A nanobody against a Brevibacterium senegalense phosphopantetheinyl transferase

The surface this nanobody covers is made of several helices, a stretch of strand and the neighboring loops, and it mixes charged, polar and hydrophobic side chains. It belongs to a 4'-phosphopantetheinyl transferase superfamily protein from Brevibacterium senegalense. All structures and effects on binding described here come from computational prediction, and none from a laboratory test.

Target sequence: MLLRTTRSVLDAAPDGRSLLTPPERRRAEAFDDASAREDFVAAHHLARLAVAGLADCDPTEVELVQTCPTCGGPHGRPRVVGREGVRVSWSHAGGAVAAVAATGPCGIDVEPRGAPLDPVLLPQVLTPRERARVGTAAVPEDEFLRLWMRKEALVKATGRTLDAVLGWDVSRVRGGRLRPRGPGSAASGPGGERWEAAEQRTATHACLLLTRPGTVVDWA

Starting nanobody sequence: QVQLQESGGGLVQAGGSLRLSCAASGSTIEDSIMGWYRQAPGKQRELLASIITDDSTSYADSVKDRFTISRDNAKNTVYLQINSLKPEDTAVYYCNSREMGDNDRPPNYWGQGTQVTVSS

Structure prediction before any mutation:
Amino acid sequence: MLLRTTRSVLDAAPDGRSLLTPPERRRAEAFDDASAREDFVAAHHLARLAVAGLADCDPTEVELVQTCPTCGGPHGRPRVVGREGVRVSWSHAGGAVAAVAATGPCGIDVEPRGAPLDPVLLPQVLTPRERARVGTAAVPEDEFLRLWMRKEALVKATGRTLDAVLGWDVSRVRGGRLRPRGPGSAASGPGGERWEAAEQRTATHACLLLTRPGTVVDWA
Amino acid sequence: QVQLQESGGGLVQAGGSLRLSCAASGSTIEDSIMGWYRQAPGKQRELLASIITDDSTSYADSVKDRFTISRDNAKNTVYLQINSLKPEDTAVYYCNSREMGDNDRPPNYWGQGTQVTVSS
């Protein structure tokens, strides 16, 4: 539903590479691994489909641009040229892709499942409370991935710094809504706004979509 | 897109020290989770230390009191100070980076590595 296979996206599209901008084509060519390159192309094409669906336009009319605020290079938060009210996010990993367009902040993350826990990484990316939840979970690897993906999607959706979001407690979901809490456990701290959370899992991958309540959302 | 160049390895006697460097280009390390790994012949690659954007660090138990990861954002470089070296620390040492929140997940970037050899 949220997740598509890279192959299905590429098979259903005419040459999706021809829709990429010159900076996107250069980035695609920088991948040595052909499967990673196909994931990139599929995700950028799928993003155009999502924007076109939301904006009710032809995918060939969609122009995506990324400009890093630090280095100026062609990466970072994407924008839809000429459509300031439309936000877009995409993600890809290991033959799976997902993309979303929305009339408000949004973030989507795709991750392969099955990776063992890395004890060196956990204290870097989880709050003490979140680490305790992983340690007592029925399947600790799945709980870690769930928390990780929420933080990934929040960075995409909010544009906040990495260290700010890593310090948030993202363990609280009530009624399908994520309620992040900032350091110091204040209910209304940074990231205290609610997010609609849509999740999908397959045998090999997980996907998480975060959007604002009351916004229009389209995914391809 | 991200390129990593490790340096600072070499031959050292047991008990000695080295400082490994990882110079990055094509991305800024201050926006990344940076890590040092090692791999001895016939063994799996092992994560030894990581550092994130607020300079918080974490270490594998096997190296916790002997290794120190640090970074210099102005030089876009991550360091691993490796002290009290033992023959079992002999390995190729690799730097790795990962950006969080990127819509295009970059592959794990590895340099060619730097050899550390500890003689008894």

Residues are numbered sequentially along each chain, without an antibody numbering scheme. Every swap is in the binder, and each candidate is built from and compared with the current lead, initially the starting design.

The first candidate combines p.Ser56Thr and p.Ser58Gly in CDR2 with p.Asp102Gly in CDR3. Ser56 hydrogen-bonds through its backbone to target Gln124. Ser58 lies against that glutamine and bonds to the backbone of target Val120, while Asp102 only grazes target Arg27 and Lys156. Predicted affinity roughly matches the current lead, so the swaps are dropped. Gly58 gives up the Val120 bond, but Thr56 adds contact with Gln124, the Gly102 backbone bonds to Lys156, and binder Ile52 reaches target Leu162 and Leu166. Gains and losses may cancel.

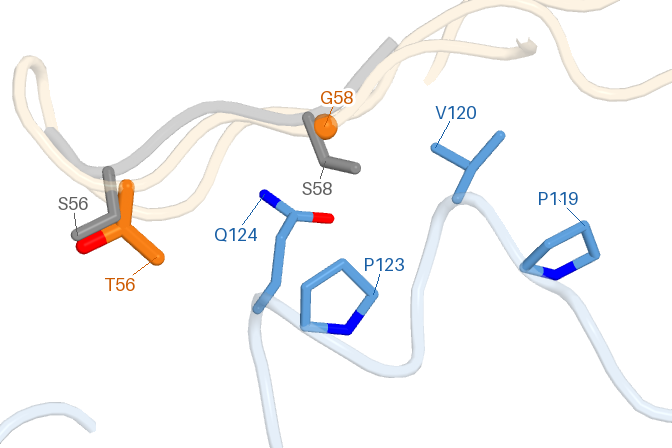
The p.Ser58Gly and p.Ser56Thr swaps, with old side chains in gray, new ones in orange and target Pro119, Val120, Pro123 and Gln124 in blue. The close-ups each come from a single predicted structure, whose polar contacts are dashed; some don't hold up in repeat predictions, and the text doesn't count them.

The next candidate carries p.Glu30Ile, at a CDR1 position with no steady target contact. It is predicted to be the stronger binder and becomes the current lead. Ile30 makes no steady contact either, so the contacts do not explain the gain.

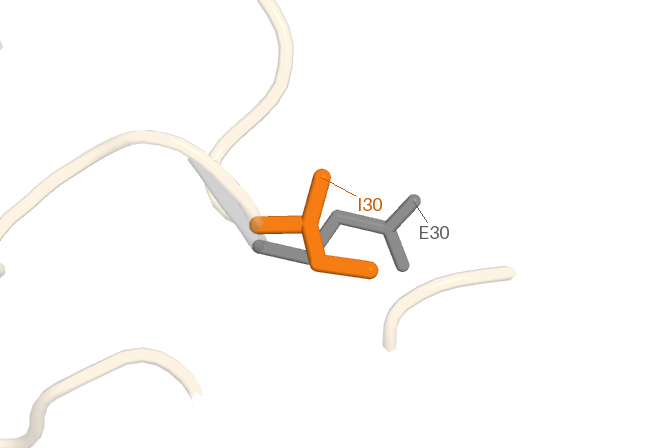
The p.Glu30Ile swap, with no target residue near enough to draw.

Here p.Ile52Val, p.Ser56Asn and p.Thr57Ile in CDR2 are examined with p.Pro106Gly in CDR3. Ile52 rests on target Gln124 and Leu166, Ser56 has its backbone bond to Gln124, Thr57 brushes that same residue, and Pro106 brushes target Phe31. Predicted binding is enhanced, and all four swaps enter the current lead. Asn56 keeps the backbone bond and adds hydrogen bonds to both the side chain and backbone of Gln124. Val52 also reaches target Leu162, while Ile57 stays marginal and Gly106 has no steady contact. An amide can both donate and accept hydrogen bonds, making Asn56 a plausible contributor, though its share is not isolated.

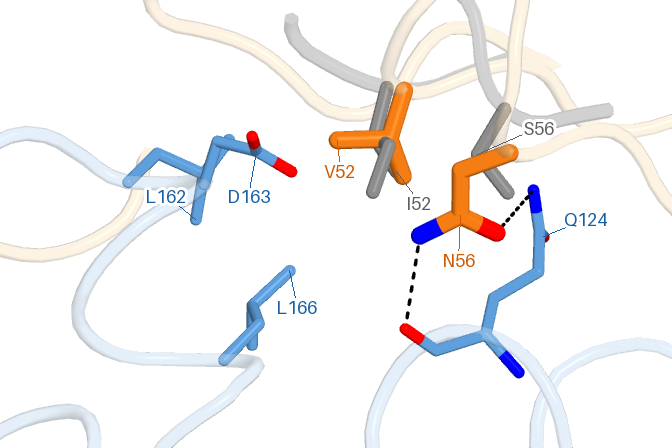
The p.Ile52Val and p.Ser56Asn swaps beside target Gln124, Leu162, Asp163 and Leu166.

Next come p.Ser50Leu in CDR2 and p.Met100Tyr and p.Gly101Glu in CDR3. Ser50 hydrogen-bonds to target Gln124. Met100 nestles among target Trp148, Lys151, Glu152, Leu162 and Leu166, and the Gly101 backbone bonds to Glu152. The thing to know about this set is that it greatly weakens the predicted interaction, and it is discarded. The binder cannot be placed reliably, so there are no new contacts to read. A rigid ring may fit poorly where methionine flexes, and Glu101 could repel Glu152, but neither idea is tested separately.

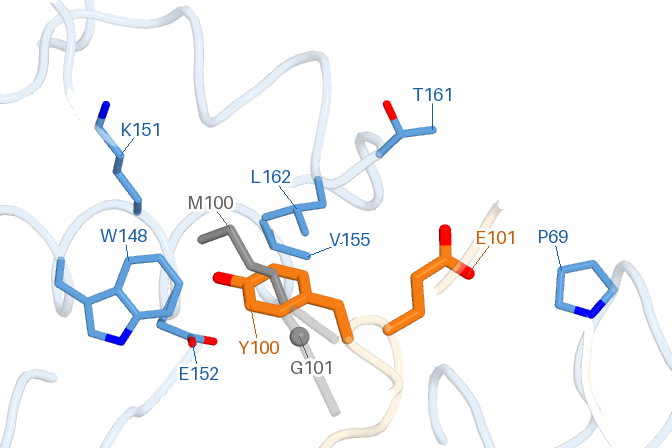
The p.Met100Tyr and p.Gly101Glu swaps with target Pro69, Trp148, Lys151, Glu152, Val155, Thr161 and Leu162.

The following candidate pairs p.Thr53Val with p.Asn56Ser in CDR2, where Thr53 leans on target Asp163 and Asn56 bonds to target Gln124. Against the current lead, the computed outcome is strongly negative for binding, and neither swap is kept. Val53 still meets Asp163, but offers the carboxylate no hydroxyl. Ser56 loses the bond to the Gln124 backbone and the close fit against that residue. Binder Ser50 loses its backbone bond to Gln124 as Ser58 gains one, and binder Asp54 comes near the like-charged Asp163. A poorer polar match along CDR2 is the likely cost.

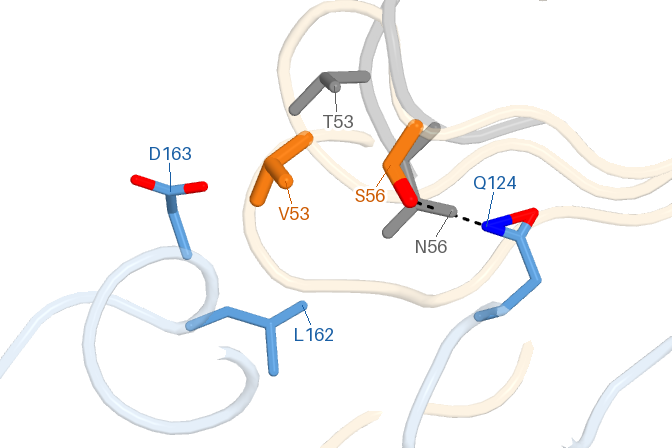
The p.Asn56Ser and p.Thr53Val swaps near target Gln124, Leu162 and Asp163.

Another candidate brings together p.Asp31Val in CDR1 and p.Ser50Tyr, p.Thr53Tyr and p.Asn56Leu in CDR2. Asp31 hydrogen-bonds to target Thr70, Ser50 and Asn56 bond to target Gln124, and Thr53 touches target Asp163. Predicted affinity falls far below that of the current lead, which stays. No dependable bound arrangement emerges. Replacing compact polar groups with greasy or bulky ones probably removes hydrogen bonds and crowds the interface, though no single swap can be blamed.

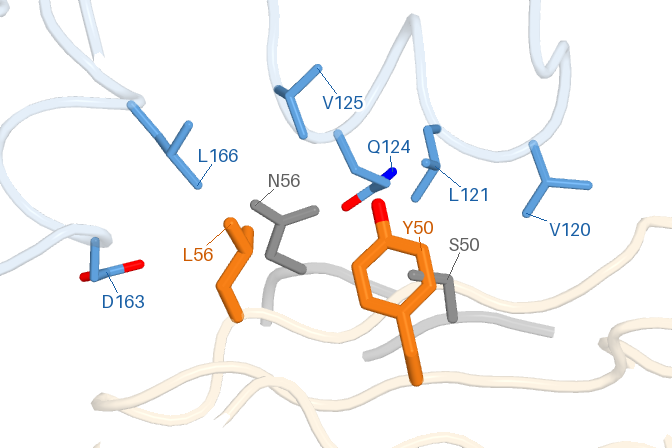
The p.Asn56Leu and p.Ser50Tyr swaps with target Val120, Leu121, Gln124, Val125, Asp163 and Leu166.

The p.Thr28Ser candidate alters a CDR1 residue that sits against target Thr70. It is predicted to bind neither more strongly nor more weakly, and is not adopted. Ser28 holds the same contact, suggesting that the threonine methyl adds little.

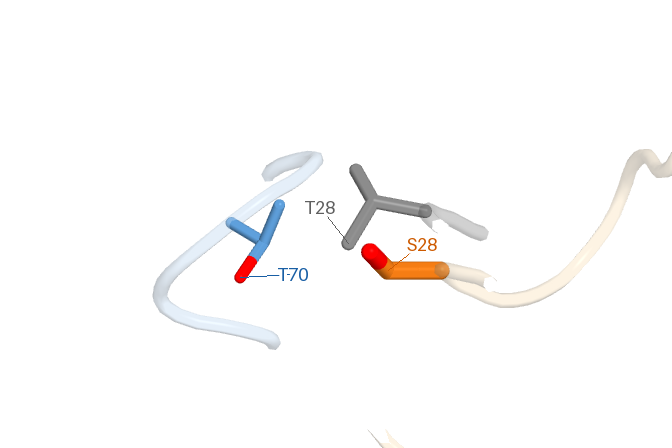
The p.Thr28Ser swap next to target Thr70.

Here p.Gly26Asn in CDR1 is examined with p.Tyr59Lys in CDR2. Gly26 skims target His75, and Tyr59 skims target Val120. Predicted binding is essentially unaffected, and the current lead stands. Both replacements stay in equally faint contact, as might be expected at the rim of an interface.

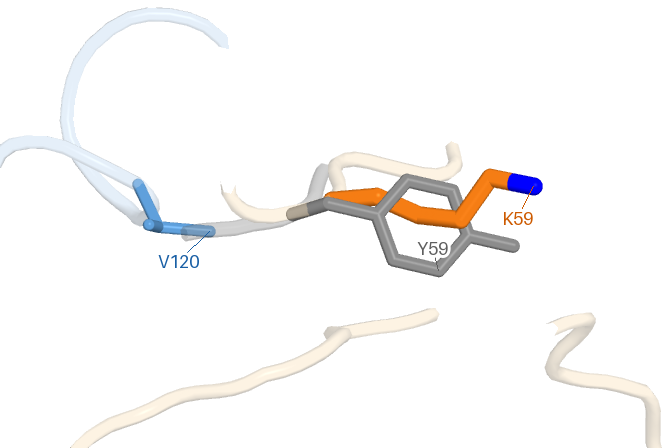
The p.Tyr59Lys swap next to target Val120.

The p.Asp55Glu swap lengthens a CDR2 side chain that has no lasting contact with the target. It leaves the predicted interaction much as it was and is set aside. Glu55 keeps the charge and also finds no partner, which probably explains the indifference.

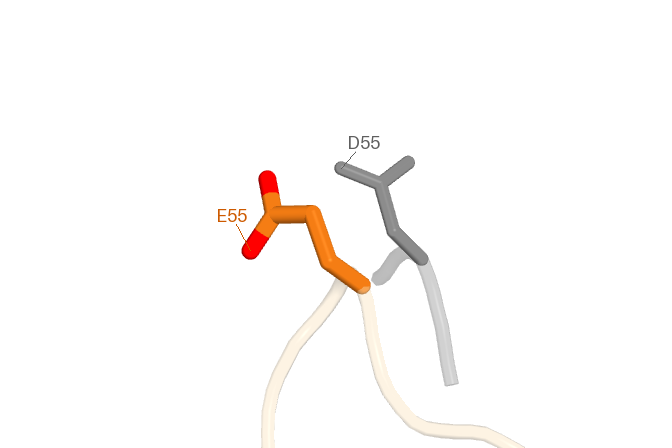
The p.Asp55Glu swap, with no target residue within drawing range.

Now p.Gly26Asn is tried alone, again replacing the glycine that skims target His75. The computed outcome is flat for binding, and glycine is retained. Asn26 hardly reaches His75, so its amide seems to have nothing useful to do.

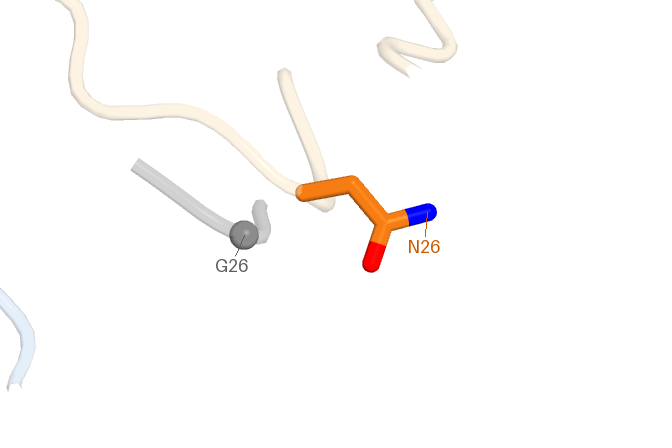
The p.Gly26Asn swap, with no target residue close enough to show.

A further candidate joins p.Asn56Ser with p.Ser58Thr. Asn56 bonds to target Gln124, and Ser58 touches Gln124 and bonds to the backbone of target Val120. Predicted affinity decreases relative to the current lead, and both swaps are dropped. Thr58 keeps the Val120 bond, adds one to Gln124 and touches target Pro123. However, Ser56 again misses the Gln124 backbone, and binder Ser50 again loses its backbone bond. The recurrence suggests that asparagine's reach helps organize this network, although the return to serine is never tested alone.

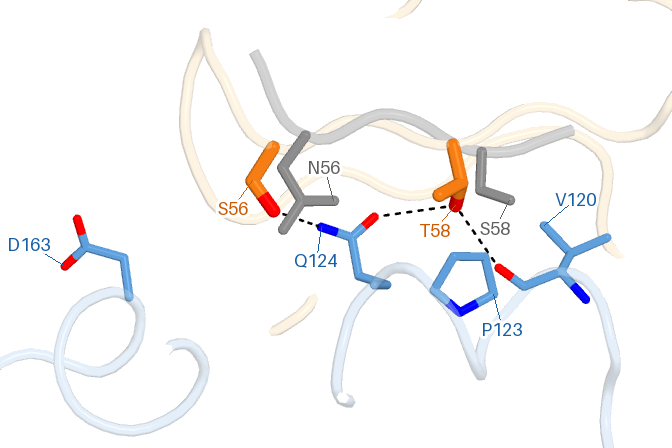
The p.Ser58Thr and p.Asn56Ser swaps with target Val120, Pro123, Gln124 and Asp163.

The candidate with p.Asp54Glu in CDR2 and p.Pro107Gly in CDR3 changes two residues that lack steady target contact in the current lead. It is the stronger binder in the prediction, and both swaps are carried forward. Neither new residue engages the target steadily. A change in loop shape or freedom is possible, but the contacts offer no explanation.

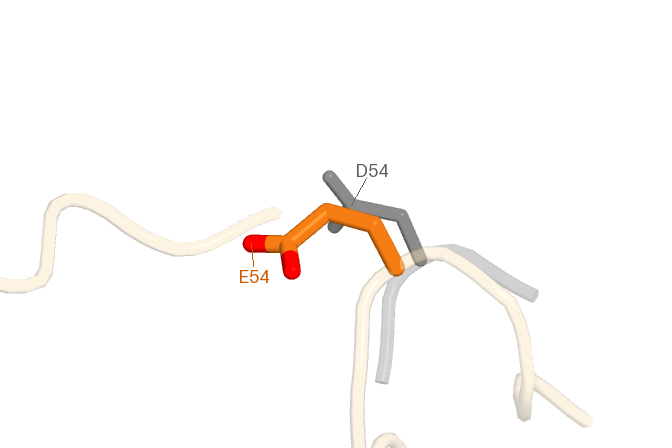
The p.Asp54Glu swap, with no target residue near enough to appear.

Here p.Gly26Tyr, p.Ser50Leu, p.Val52Leu and p.Asp104Asn are examined together. Gly26 grazes target His75, Ser50 bonds to target Gln124, and Val52 touches target Gln124, Leu162, Asp163 and Leu166. In CDR3, Asp104 forms a salt bridge with target Arg27, rests on Phe40, and hydrogen-bonds to His44, Trp90 and His92. Predicted binding is sharply diminished, and the set is rejected. Asn104 trades all of those contacts for a hydrogen bond to target Gln66, and binder Asn103 loses its bond to the Trp90 backbone. Leu50 gains contact with target Val120 and Leu121 but has no hydroxyl for Gln124. Leu52 retains only Leu162 and Asp163, and Tyr26 stays peripheral. Losing the charge at position 104 is a likely cause, but CDR2 is disturbed too, with Asn56 and Ser58 losing bonds to the target backbone.

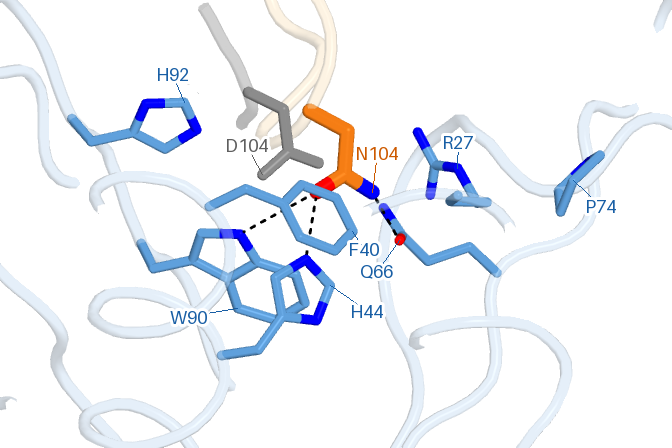
The p.Asp104Asn swap among target Arg27, Phe40, His44, Gln66, Pro74, Trp90 and His92.

Next, p.Thr28Ser returns alongside p.Glu99Pro and p.Asn108Asp in CDR3. Thr28 sits against target Thr70, Glu99 lightly touches target Glu152, and Asn108 has no steady partner. Together the swaps strengthen the predicted interaction, and all three join the current lead. Their own contacts hardly change, but binder Arg105 gains a salt bridge with Glu152, while Asp104 loses some contact with target His44 and His92. Because p.Thr28Ser alone was neutral earlier, the CDR3 pair is the likelier source. Proline removes a negative charge near Glu152 and may stiffen the loop in a way that presents Arg105.

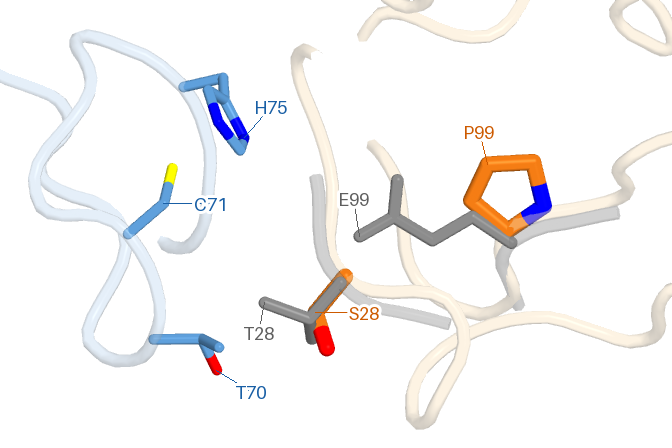
The p.Thr28Ser and p.Glu99Pro swaps, with target Thr70, Cys71 and His75 drawn.

The next pairing is p.Thr53Arg with p.Met100Asp. Thr53 touches target Asp163, and Met100 lies among target Trp148, Lys151, Glu152, Val155, Leu162 and Leu166. The computed outcome is strongly negative for binding, so the current lead is unchanged. Arg53 forms a salt bridge with Asp163, but Asp100 keeps only Leu162 and Glu152, whose negative charge it shares. Binder Asp55 also nears Asp163, and Asp31 loses its bond to target Thr70. Putting a short carboxylate in a largely hydrophobic pocket beside a glutamate probably costs more than the salt bridge could repay.

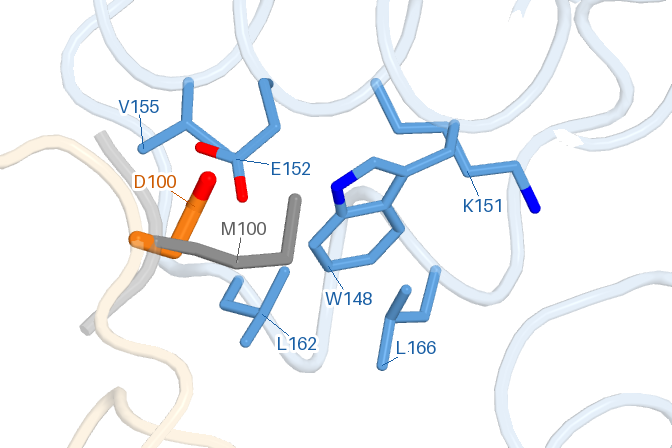
The p.Met100Asp swap among target Trp148, Lys151, Glu152, Val155, Leu162 and Leu166.

Another candidate combines p.Gly26Arg with p.Arg105Lys. In the current lead, the Gly26 backbone bonds to target His75, and Arg105 forms salt bridges with target Glu111 and Glu152. Predicted affinity is about level, and the swaps are not kept. Arg26 only brushes His75, while binder Asp104 regains contact with target His44 and His92 and lets go of Gln66. Lys105 preserves both salt bridges, suggesting that either positive side chain can serve.

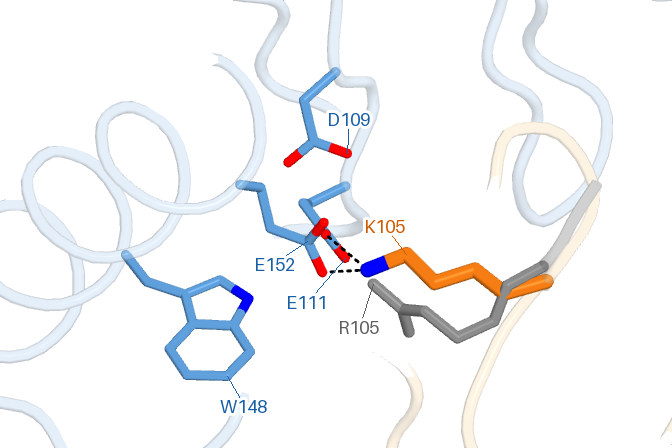
The p.Arg105Lys swap with target Asp109, Glu111, Trp148 and Glu152.

The best design overall is the lead that emerged from p.Thr28Ser, p.Glu99Pro and p.Asn108Asp. It also carries p.Glu30Ile, p.Ile52Val, p.Asp54Glu, p.Ser56Asn, p.Thr57Ile, p.Pro106Gly and p.Pro107Gly. It is predicted to bind far better than the starting design, with a confidently modelled interface.

Final nanobody sequence: QVQLQESGGGLVQAGGSLRLSCAASGSSIIDSIMGWYRQAPGKQRELLASIVTEDNISYADSVKDRFTISRDNAKNTVYLQINSLKPEDTAVYYCNSRPMGDNDRGGDYWGQGTQVTVSS

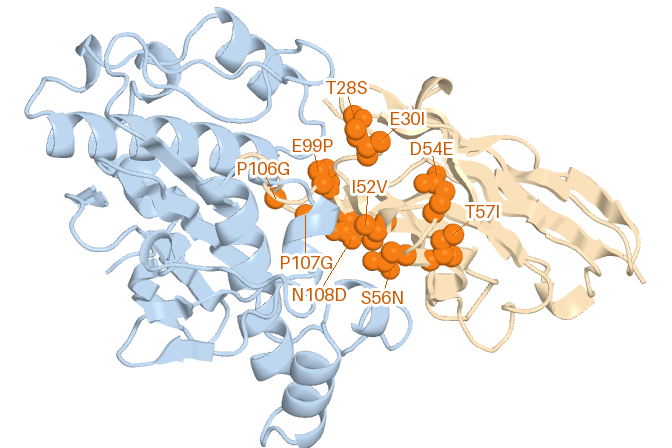
The whole final complex, with the target in pale blue, the binder in pale orange and side chains that differ from the start as orange spheres.

For this target, the predictions favor compact polar CDR2 side chains around target Gln124 and Val120, namely Ser50, Asn56 and Ser58. Beside them, Val52 covers target Leu162 and Leu166, and Thr53 meets target Asp163. In CDR3 they favor a flexible hydrophobic methionine at 100 for the pocket lined by target Trp148, followed by a glycine whose backbone bonds to Glu152. Asn103 bonds to the target strand at Ser89 and Trp90, a negative charge at 104 faces Arg27, and a positive charge at 105 faces Glu111 and Glu152. Binder Ile33 and Arg98 on target Trp148, and framework Leu47 on target Val120, add support that was never varied.

The predictions disfavor candidates with bulky residues at 50, serine or leucine in place of Asn56, a replacement for Thr53, a ring or acid at 100, or a neutral residue at 104, although each of these comes only in combination with other swaps. Binder positions 26, 28, 55 and 59 appear tolerant of the changes tried. Swaps with no steady target contact, at 30 and at 54 with 107, also improve predicted binding, so residues just outside the interface deserve attention as well.